# Residue replacements in a minibinder against a BrnT family toxin

A phenylalanine in a loop near the target's N terminus stands out at this site, where side chains from two binder helices gather around its ring. The target is a BrnT family toxin from unclassified Elusimicrobiota, and the binder is a 70-residue minibinder with three helices.

Target sequence: MKTTFHQIAFEWDDHNIHKNWEKHKVKYTESEEVFLNNPVIVDIDKSKILYHEDRKIAYGETDGNRLIFIAFTIRNNKIRVVSSRDMSRKERRFYEDTKKAAGL

Starting binder sequence: SDQEDREFLATLVELALLKQDASFVAQVRAIARRLRAKVKSPEFEELYREASRVLDEHLREIERRRRAQQ

The predicted pose of the binder on its target:
């Protein structure tokens, strides 16, 4: 019997699968890599930014060491990438500082 | 919602189990504790207990593997 903790799934549709490539030159496969490469997860408080969903933030690296910001939600046990782009300077500093604090 | 928070925790645990990374386990534990403080439901408590058990075992396995390499 398989446990519920052994499968990761992403929610892509025809509209959103290419959106971040068009807007920010981030391939959907790069967004997936960020989650699989030990991201820093930021738990944005339930502030009503989105009426029906809580957004979460992931900061991480692609396999090619590109530094990426991802806004995402979890829906129906799937990761739904909302936005994915290169980190800003402030975000890179936060990411690097967080990694140093964890002894990386 | 409570369901979304449970799915979020479950997904983070699944990510932690894919890797041999004690610091990411610690990150997931910290998030789980914050969620527990805000989500007050029997369903979340059951998931929290199971997640904690699974992460504890995973952390022990990471440490056993690290020690075996010395």
């Amino acid at each position: 019997m398989k446990t519920t903790f052994h499968q990761i799934a992403f929610e892509w549709d025809d509209h959103n699968i290419h959106k971040n490539w068009e807007k920010h030159k981030v391939k959907y496969t790069e967004s997936e890599e960020v989650f699989l490469n030990n991201p820093v997860i930021v738990d944005i408080d339930k502030s009503k930014i989105l009426y029906h969903e809580d957004r979460k933030i992931a900061y991480g690296e692609t396999d090619g060491n590109r530094l990426i910001f991802i806004a995402f939600t979890i829906r129906n046990n799937k990761i739904r990438v909302v936005s994915s782009r290169d980190m800003s300077r402030k975000e890179r500093r936060f990411y690097e500082d967080t990694k140093k604090a964890a002894g990386l | 919602s409570d369901q979304e928070d449970r799915e979020f925790l479950a997904t983070l645990v699944e990510l932690a189990l894919l890797k041999q990374d004690a610091s990411f386990v610690a990150q997931v534990r910290a998030i789980a504790r914050r969620l527990r403080a805000k989500v007050k439901s029997p369903e979340f408590e059951e998931l929290y207990r199971e997640a904690s058990r699974v992460l504890d075992e995973h952390l022990r396995e990471i440490e056993r593997r690290r020690r075996a390499q010395q």

All structures and binding outcomes here are computed predictions, and none has been checked by experiment. Each trial makes one replacement in the current lead, initially the starting binder, and is judged against it.

## Trial 1: valine in place of Leu15

Valine at position 15 in helix 1 is predicted to impair binding severely. Leucine rests against target Ile8 and Phe35, whereas the variant cannot be placed on the target with confidence. The shorter, β-branched side chain may fail to fill this hydrophobic patch.

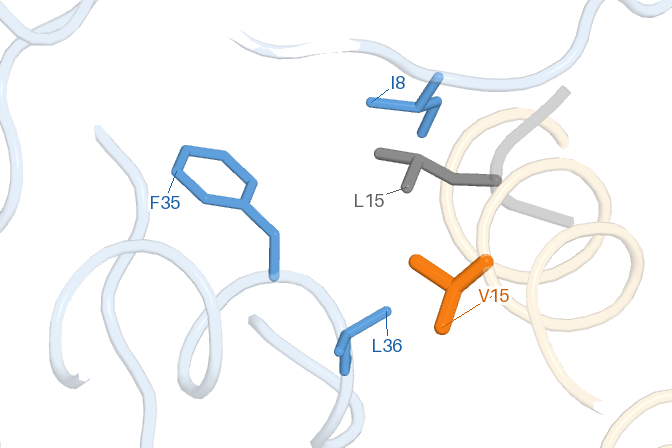
Valine (orange) in place of binder Leu15 (gray), with target Ile8, Phe35 and Leu36 in blue. In every panel, a dashed line is a polar contact in that particular model; the description keeps to bonds found in a majority of the models.

## Trial 2: alanine in place of Ser1

With alanine at position 1, predicted affinity is essentially unchanged, and serine stays. Neither residue contacts the target consistently, and the accompanying contact changes at binder Leu18 and Lys19 bring no net benefit.

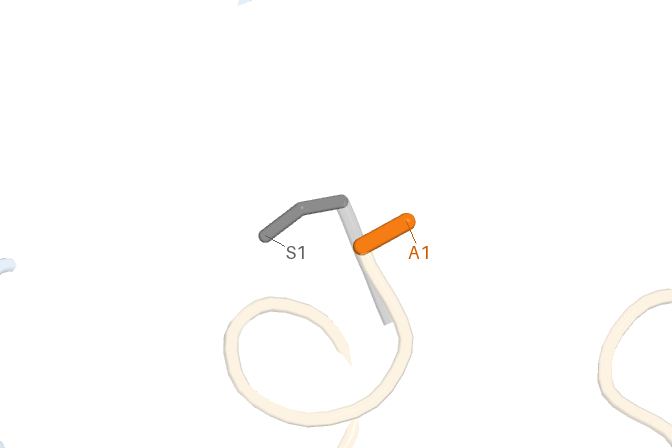
Alanine in place of binder Ser1, with no target residue near enough to show.

## Trial 3: tryptophan in place of Phe24

Tryptophan at position 24 in helix 2 is predicted to destabilize the complex greatly. Phenylalanine lies against target Pro39, and the indole additionally reaches target Asn38 and Ile41. These added contacts do not explain the loss, although the larger ring may fit poorly.

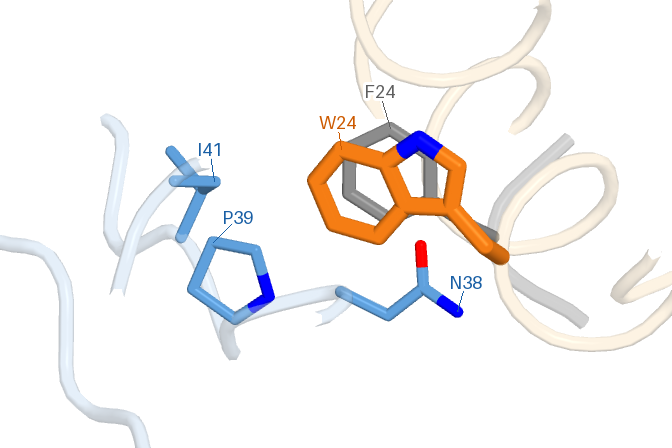
Tryptophan in place of binder Phe24, beside target Asn38, Pro39 and Ile41.

## Trial 4: arginine in place of Ile31

With arginine at position 31 in helix 2, predicted affinity decreases sharply. Isoleucine packs against target Ile41 and Asp43. Arginine forms a salt bridge with that aspartate and a hydrogen bond to the Ile41 backbone, but these apparently cannot make up for the lost nonpolar packing.

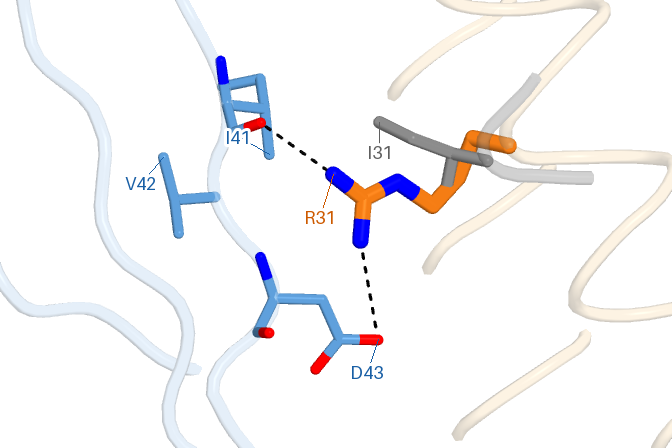
Arginine in place of binder Ile31, with target Ile41, Val42 and Asp43.

## Trial 5: threonine in place of Glu7

Threonine at position 7 in helix 1 is expected to reduce affinity. Glutamate hydrogen-bonds to the backbone of target loop residues Asn76 and Asn77. Threonine touches target Ile74 and Asn77 but makes neither bond, probably because it lacks the reach of the carboxylate.

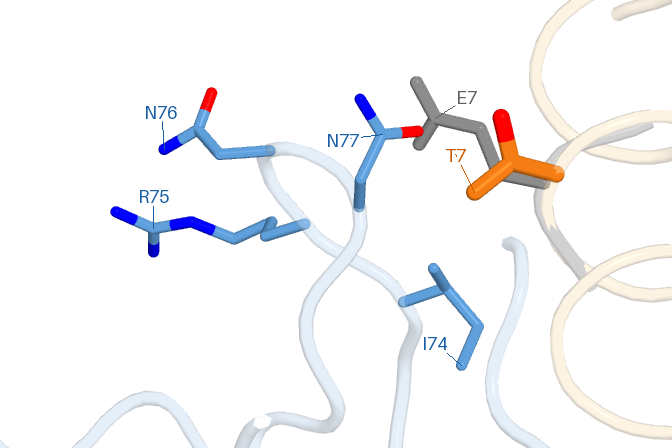
Threonine in place of binder Glu7, near target Ile74 through Asn77.

## Trial 6: isoleucine in place of Val54

Isoleucine at position 54 in helix 3 has little effect on predicted binding and is not kept. Both side chains meet target Phe5, so the extra carbon seems to be tolerated without adding anything useful.

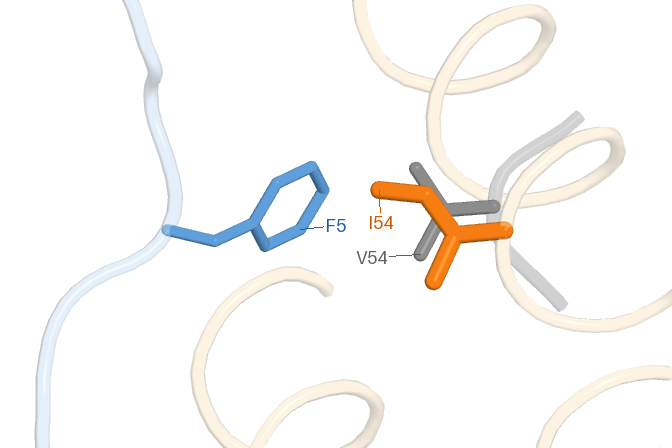
Isoleucine in place of binder Val54, next to target Phe5.

## Trial 7: tryptophan in place of Phe8

Tryptophan at position 8 in helix 1 is predicted to impair binding. Phenylalanine sits among target strand residues Ile41, Asp43, Lys56, Phe72 and Ile74. Tryptophan retains most of this packing and hydrogen-bonds to the aspartate, but binder Glu7 loses its bonds to the target backbone. The bulkier ring may displace its neighbor.

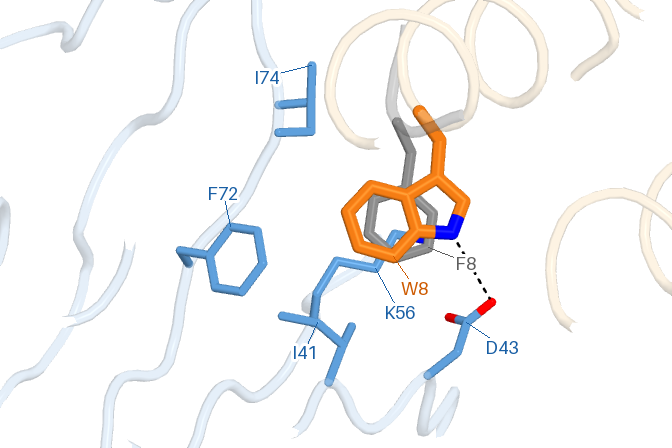
Tryptophan in place of binder Phe8, among target Ile41, Asp43, Lys56, Phe72 and Ile74.

## Trial 8: tryptophan in place of Asp5

When tryptophan occupies position 5 in helix 1, predicted affinity decreases. The replacement removes a negative charge near target Asp54 and adds contact with target Ile44. However, binder Glu7 again loses its hydrogen bonds to the target loop, which may outweigh both changes.

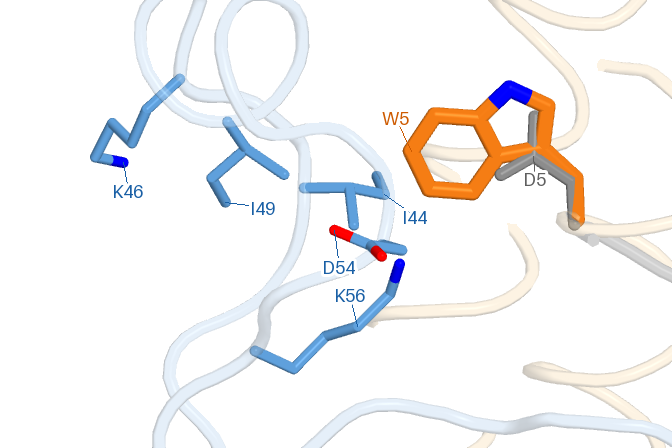
Tryptophan in place of binder Asp5, with target Ile44, Lys46, Ile49, Asp54 and Lys56.

## Trial 9: histidine in place of Leu35

Histidine at position 35 in helix 2 leaves predicted affinity about level, so the starting binder remains the current lead. Leucine has no lasting target contact here, while histidine touches and hydrogen-bonds to target Asp43. That bond may merely replace one to water.

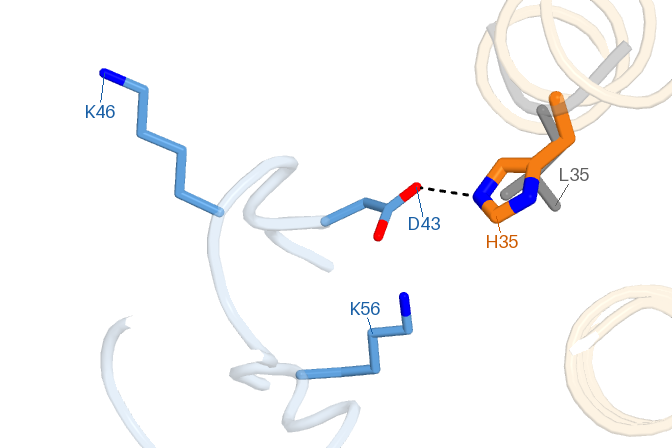
Histidine in place of binder Leu35, near target Asp43, Lys46 and Lys56.

## Trial 10: valine in place of Thr11

Valine at position 11 in helix 1 is predicted to improve binding, and this variant becomes the current lead. Both residues nestle against target Ile74 and Ile79. Exchanging a hydroxyl for a methyl preserves the shape and probably suits these nonpolar partners better. Binder Lys19 also gains hydrogen bonds to the target backbone, but these have appeared in earlier trials without a predicted benefit.

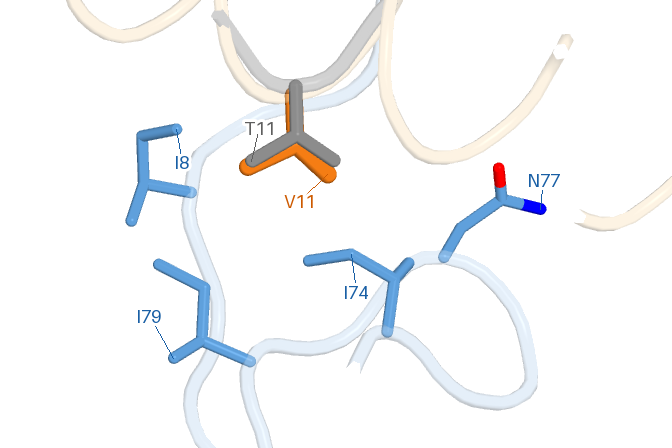
Valine in place of binder Thr11, with target Ile8, Ile74, Asn77 and Ile79.

## Trial 11: tryptophan in place of Lys19

Tryptophan at position 19, in the loop after helix 1, is predicted to destabilize the complex and is set aside. Lysine donates hydrogen bonds to the backbone of target Phe35, Leu36 and Asn37, at the end of a helix. Tryptophan instead lies against target Leu36, Asn38 and Pro39 and hydrogen-bonds to Asn38. Its rigid bulk may be a poor substitute for the flexible amine-bearing chain.

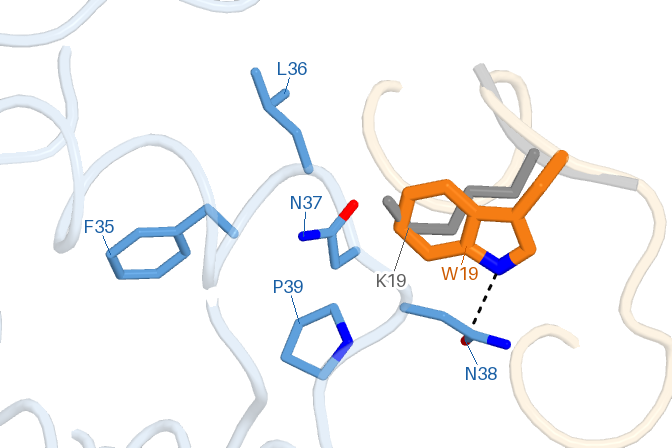
Tryptophan in place of binder Lys19, alongside target Phe35 through Pro39.

## Trial 12: glycine in place of Glu14

Glycine at position 14 in helix 1 is expected to enhance affinity, and it joins Val11 in the current lead. Glutamate presses against target Phe5 and Ile8, whereas glycine only grazes target Phe5 and His6. Elsewhere, binder Ser23 gains contact with target Leu104. Glycine usually costs helix stability, but removing a charged side chain from this hydrophobic surface may let the proteins settle together more favorably.

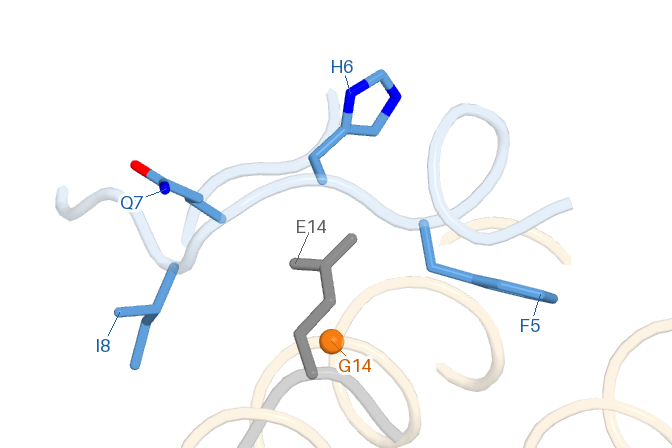
Glycine in place of binder Glu14, facing target Phe5, His6, Gln7 and Ile8.

## Trial 13: isoleucine in place of Lys19

Isoleucine at position 19 makes no clear difference to predicted affinity, and lysine is retained. The hydrogen bonds to target Phe35 through Asn38 disappear, leaving packing against target Leu36 and Asn38. New contacts from binder Leu12 and Asp21 may compensate. The lysine's bonds thus appear dispensable, suggesting that tryptophan's predicted penalty involves size or shape.

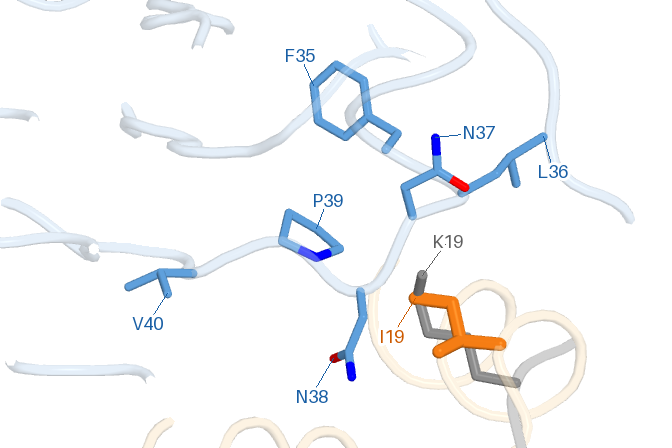
Isoleucine in place of binder Lys19, alongside target Phe35 through Val40.

## Trial 14: aspartate in place of Glu4

With aspartate at position 4 in helix 1, predicted binding holds steady, and the current lead stands. Glutamate only brushes target Glu53 and Asp54, and the shorter acid has no regular partner. Binder Glu7 loses its bond to target Asn76 alone, which seems tolerable.

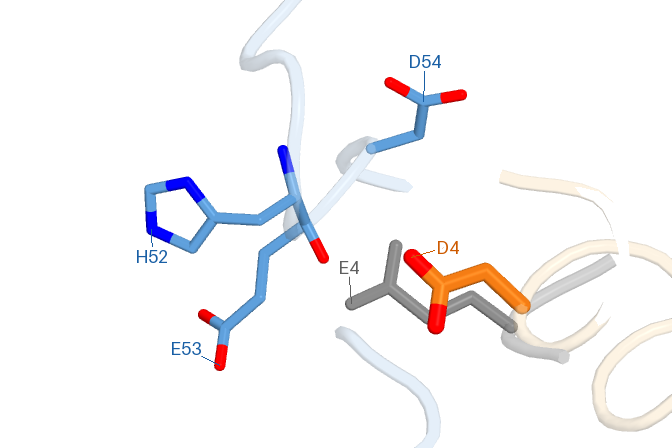
Aspartate in place of binder Glu4, near target His52, Glu53 and Asp54.

## Trial 15: glutamine in place of Asp21

Glutamine at loop position 21 is predicted to be neutral for binding and is not adopted. Either residue leans on target Asn38, which suggests that this contact does not require a negative charge.

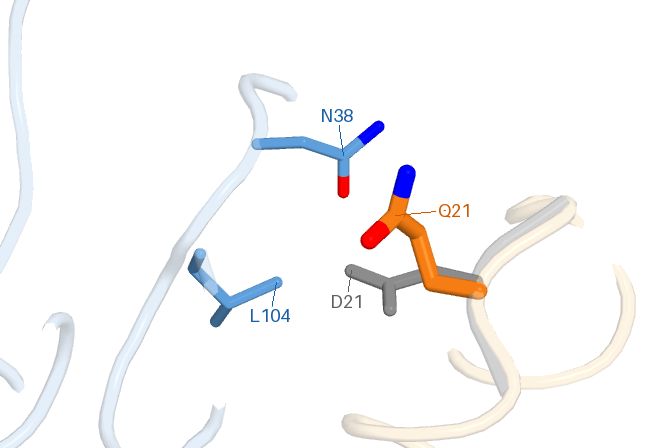
Glutamine in place of binder Asp21, with target Asn38 and Leu104.

## Trial 16: glycine in place of Arg53

Glycine at position 53 in helix 3 is expected to leave affinity much as it is, so arginine stays. Only a glancing contact with target Met1 is lost, consistent with a peripheral position, while binder Glu50 gains a hydrogen bond to target Thr4.

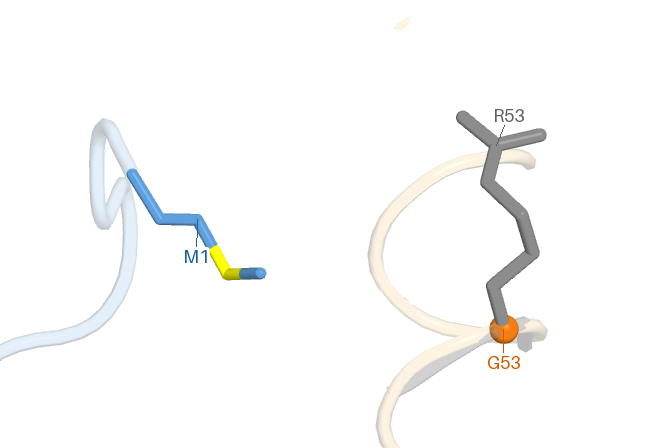
Glycine in place of binder Arg53, near target Met1.

## Trial 17: isoleucine in place of Val13

With isoleucine at position 13 in helix 1, the predicted stability of the complex is similar, and valine remains. Both contact target Phe5. As at binder position 54, the larger side chain finds no new partner.

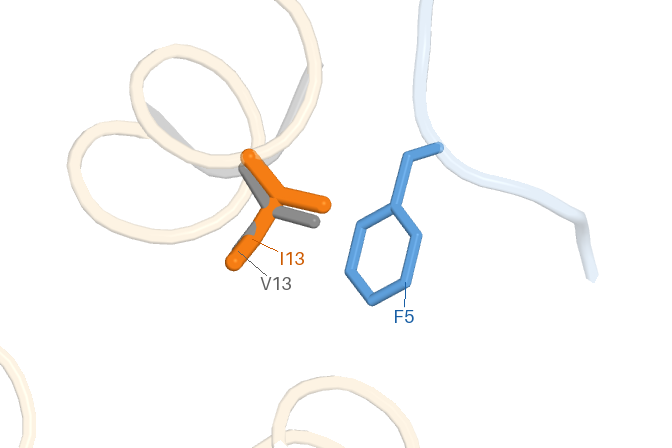
Isoleucine in place of binder Val13, beside target Phe5.

## Trial 18: isoleucine in place of Gln27

Isoleucine at position 27 in helix 2 is expected to reduce affinity substantially. In the current lead, the glutamine amide hydrogen-bonds to the backbone of target Val40 and Val42. Isoleucine's side chain cannot form such bonds and scarcely reaches target Pro39. Contacts of binder Glu7 and Phe8 also change, so glutamine may help align the wider interface.

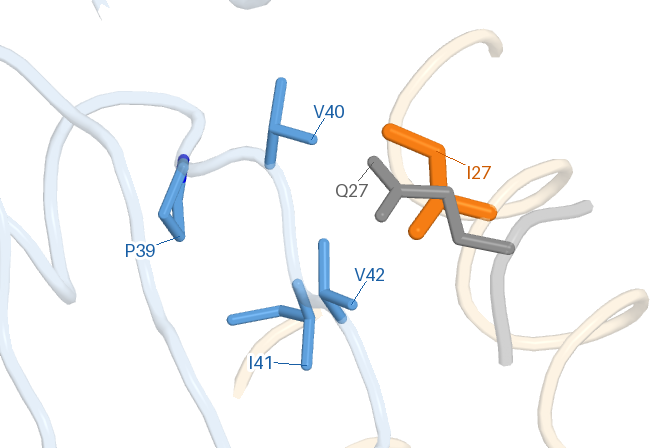
Isoleucine in place of binder Gln27, along target Pro39 through Val42.

## Trial 19: isoleucine in place of Ala10

Isoleucine at position 10 in helix 1 leaves predicted affinity about the same and is not carried forward. It keeps alanine's contact with target Phe5 and extends to target Thr4, so there appears to be spare room but little reward for filling it.

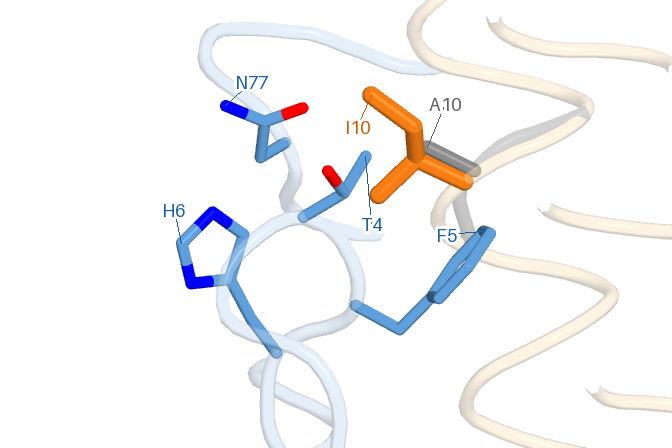
Isoleucine in place of binder Ala10, with target Thr4, Phe5, His6 and Asn77.

## The final design and what the target favors

The best design overall carries valine in place of Thr11 and glycine in place of Glu14. Its interface is modelled with confidence, and its predicted binding is far better than that of the starting binder.

Final binder sequence: SDQEDREFLAVLVGLALLKQDASFVAQVRAIARRLRAKVKSPEFEELYREASRVLDEHLREIERRRRAQQ

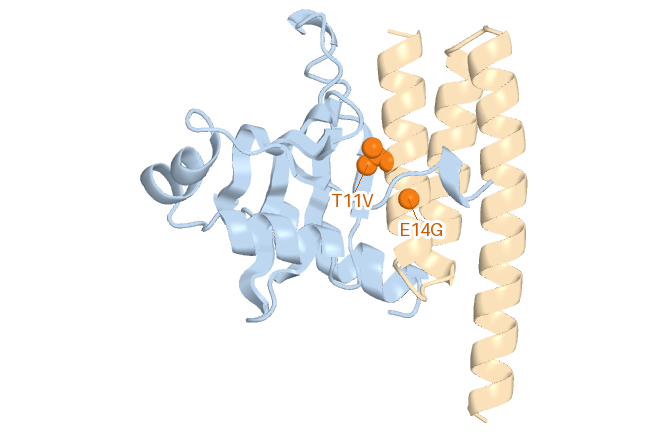
The final complex, with the target in pale blue, the binder in pale orange and side chains that differ from the start as orange spheres.

The predictions favor a closely fitted nonpolar face on binder helix 1. Phenylalanine at position 8 meets target Phe72 and Ile74, valine at 11 meets target Ile74 and Ile79, and leucine at 15 meets target Ile8 and Phe35. Near target Phe5, glycine is preferred to glutamate at binder position 14, while small aliphatic residues suffice at 10, 13 and 54.

The favored polar anchors engage the target's backbone: binder Glu7 at the target loop containing Asn76 and Asn77, and binder Gln27 at target Val40 and Val42. Binder Phe24 and Ile31 flank this glutamine with nonpolar packing. The main partners of these three helix 2 residues lie one residue further along the target than in the starting model, so the exact register is less certain than the kind of side chain preferred. Binder position 19 accepts either lysine or isoleucine.

The predictions disfavor shortening binder Leu15 to valine, introducing arginine at 31, removing the backbone hydrogen bonds of Glu7 or Gln27, and placing tryptophan at 5, 8, 19 or 24, even where it brings new contacts.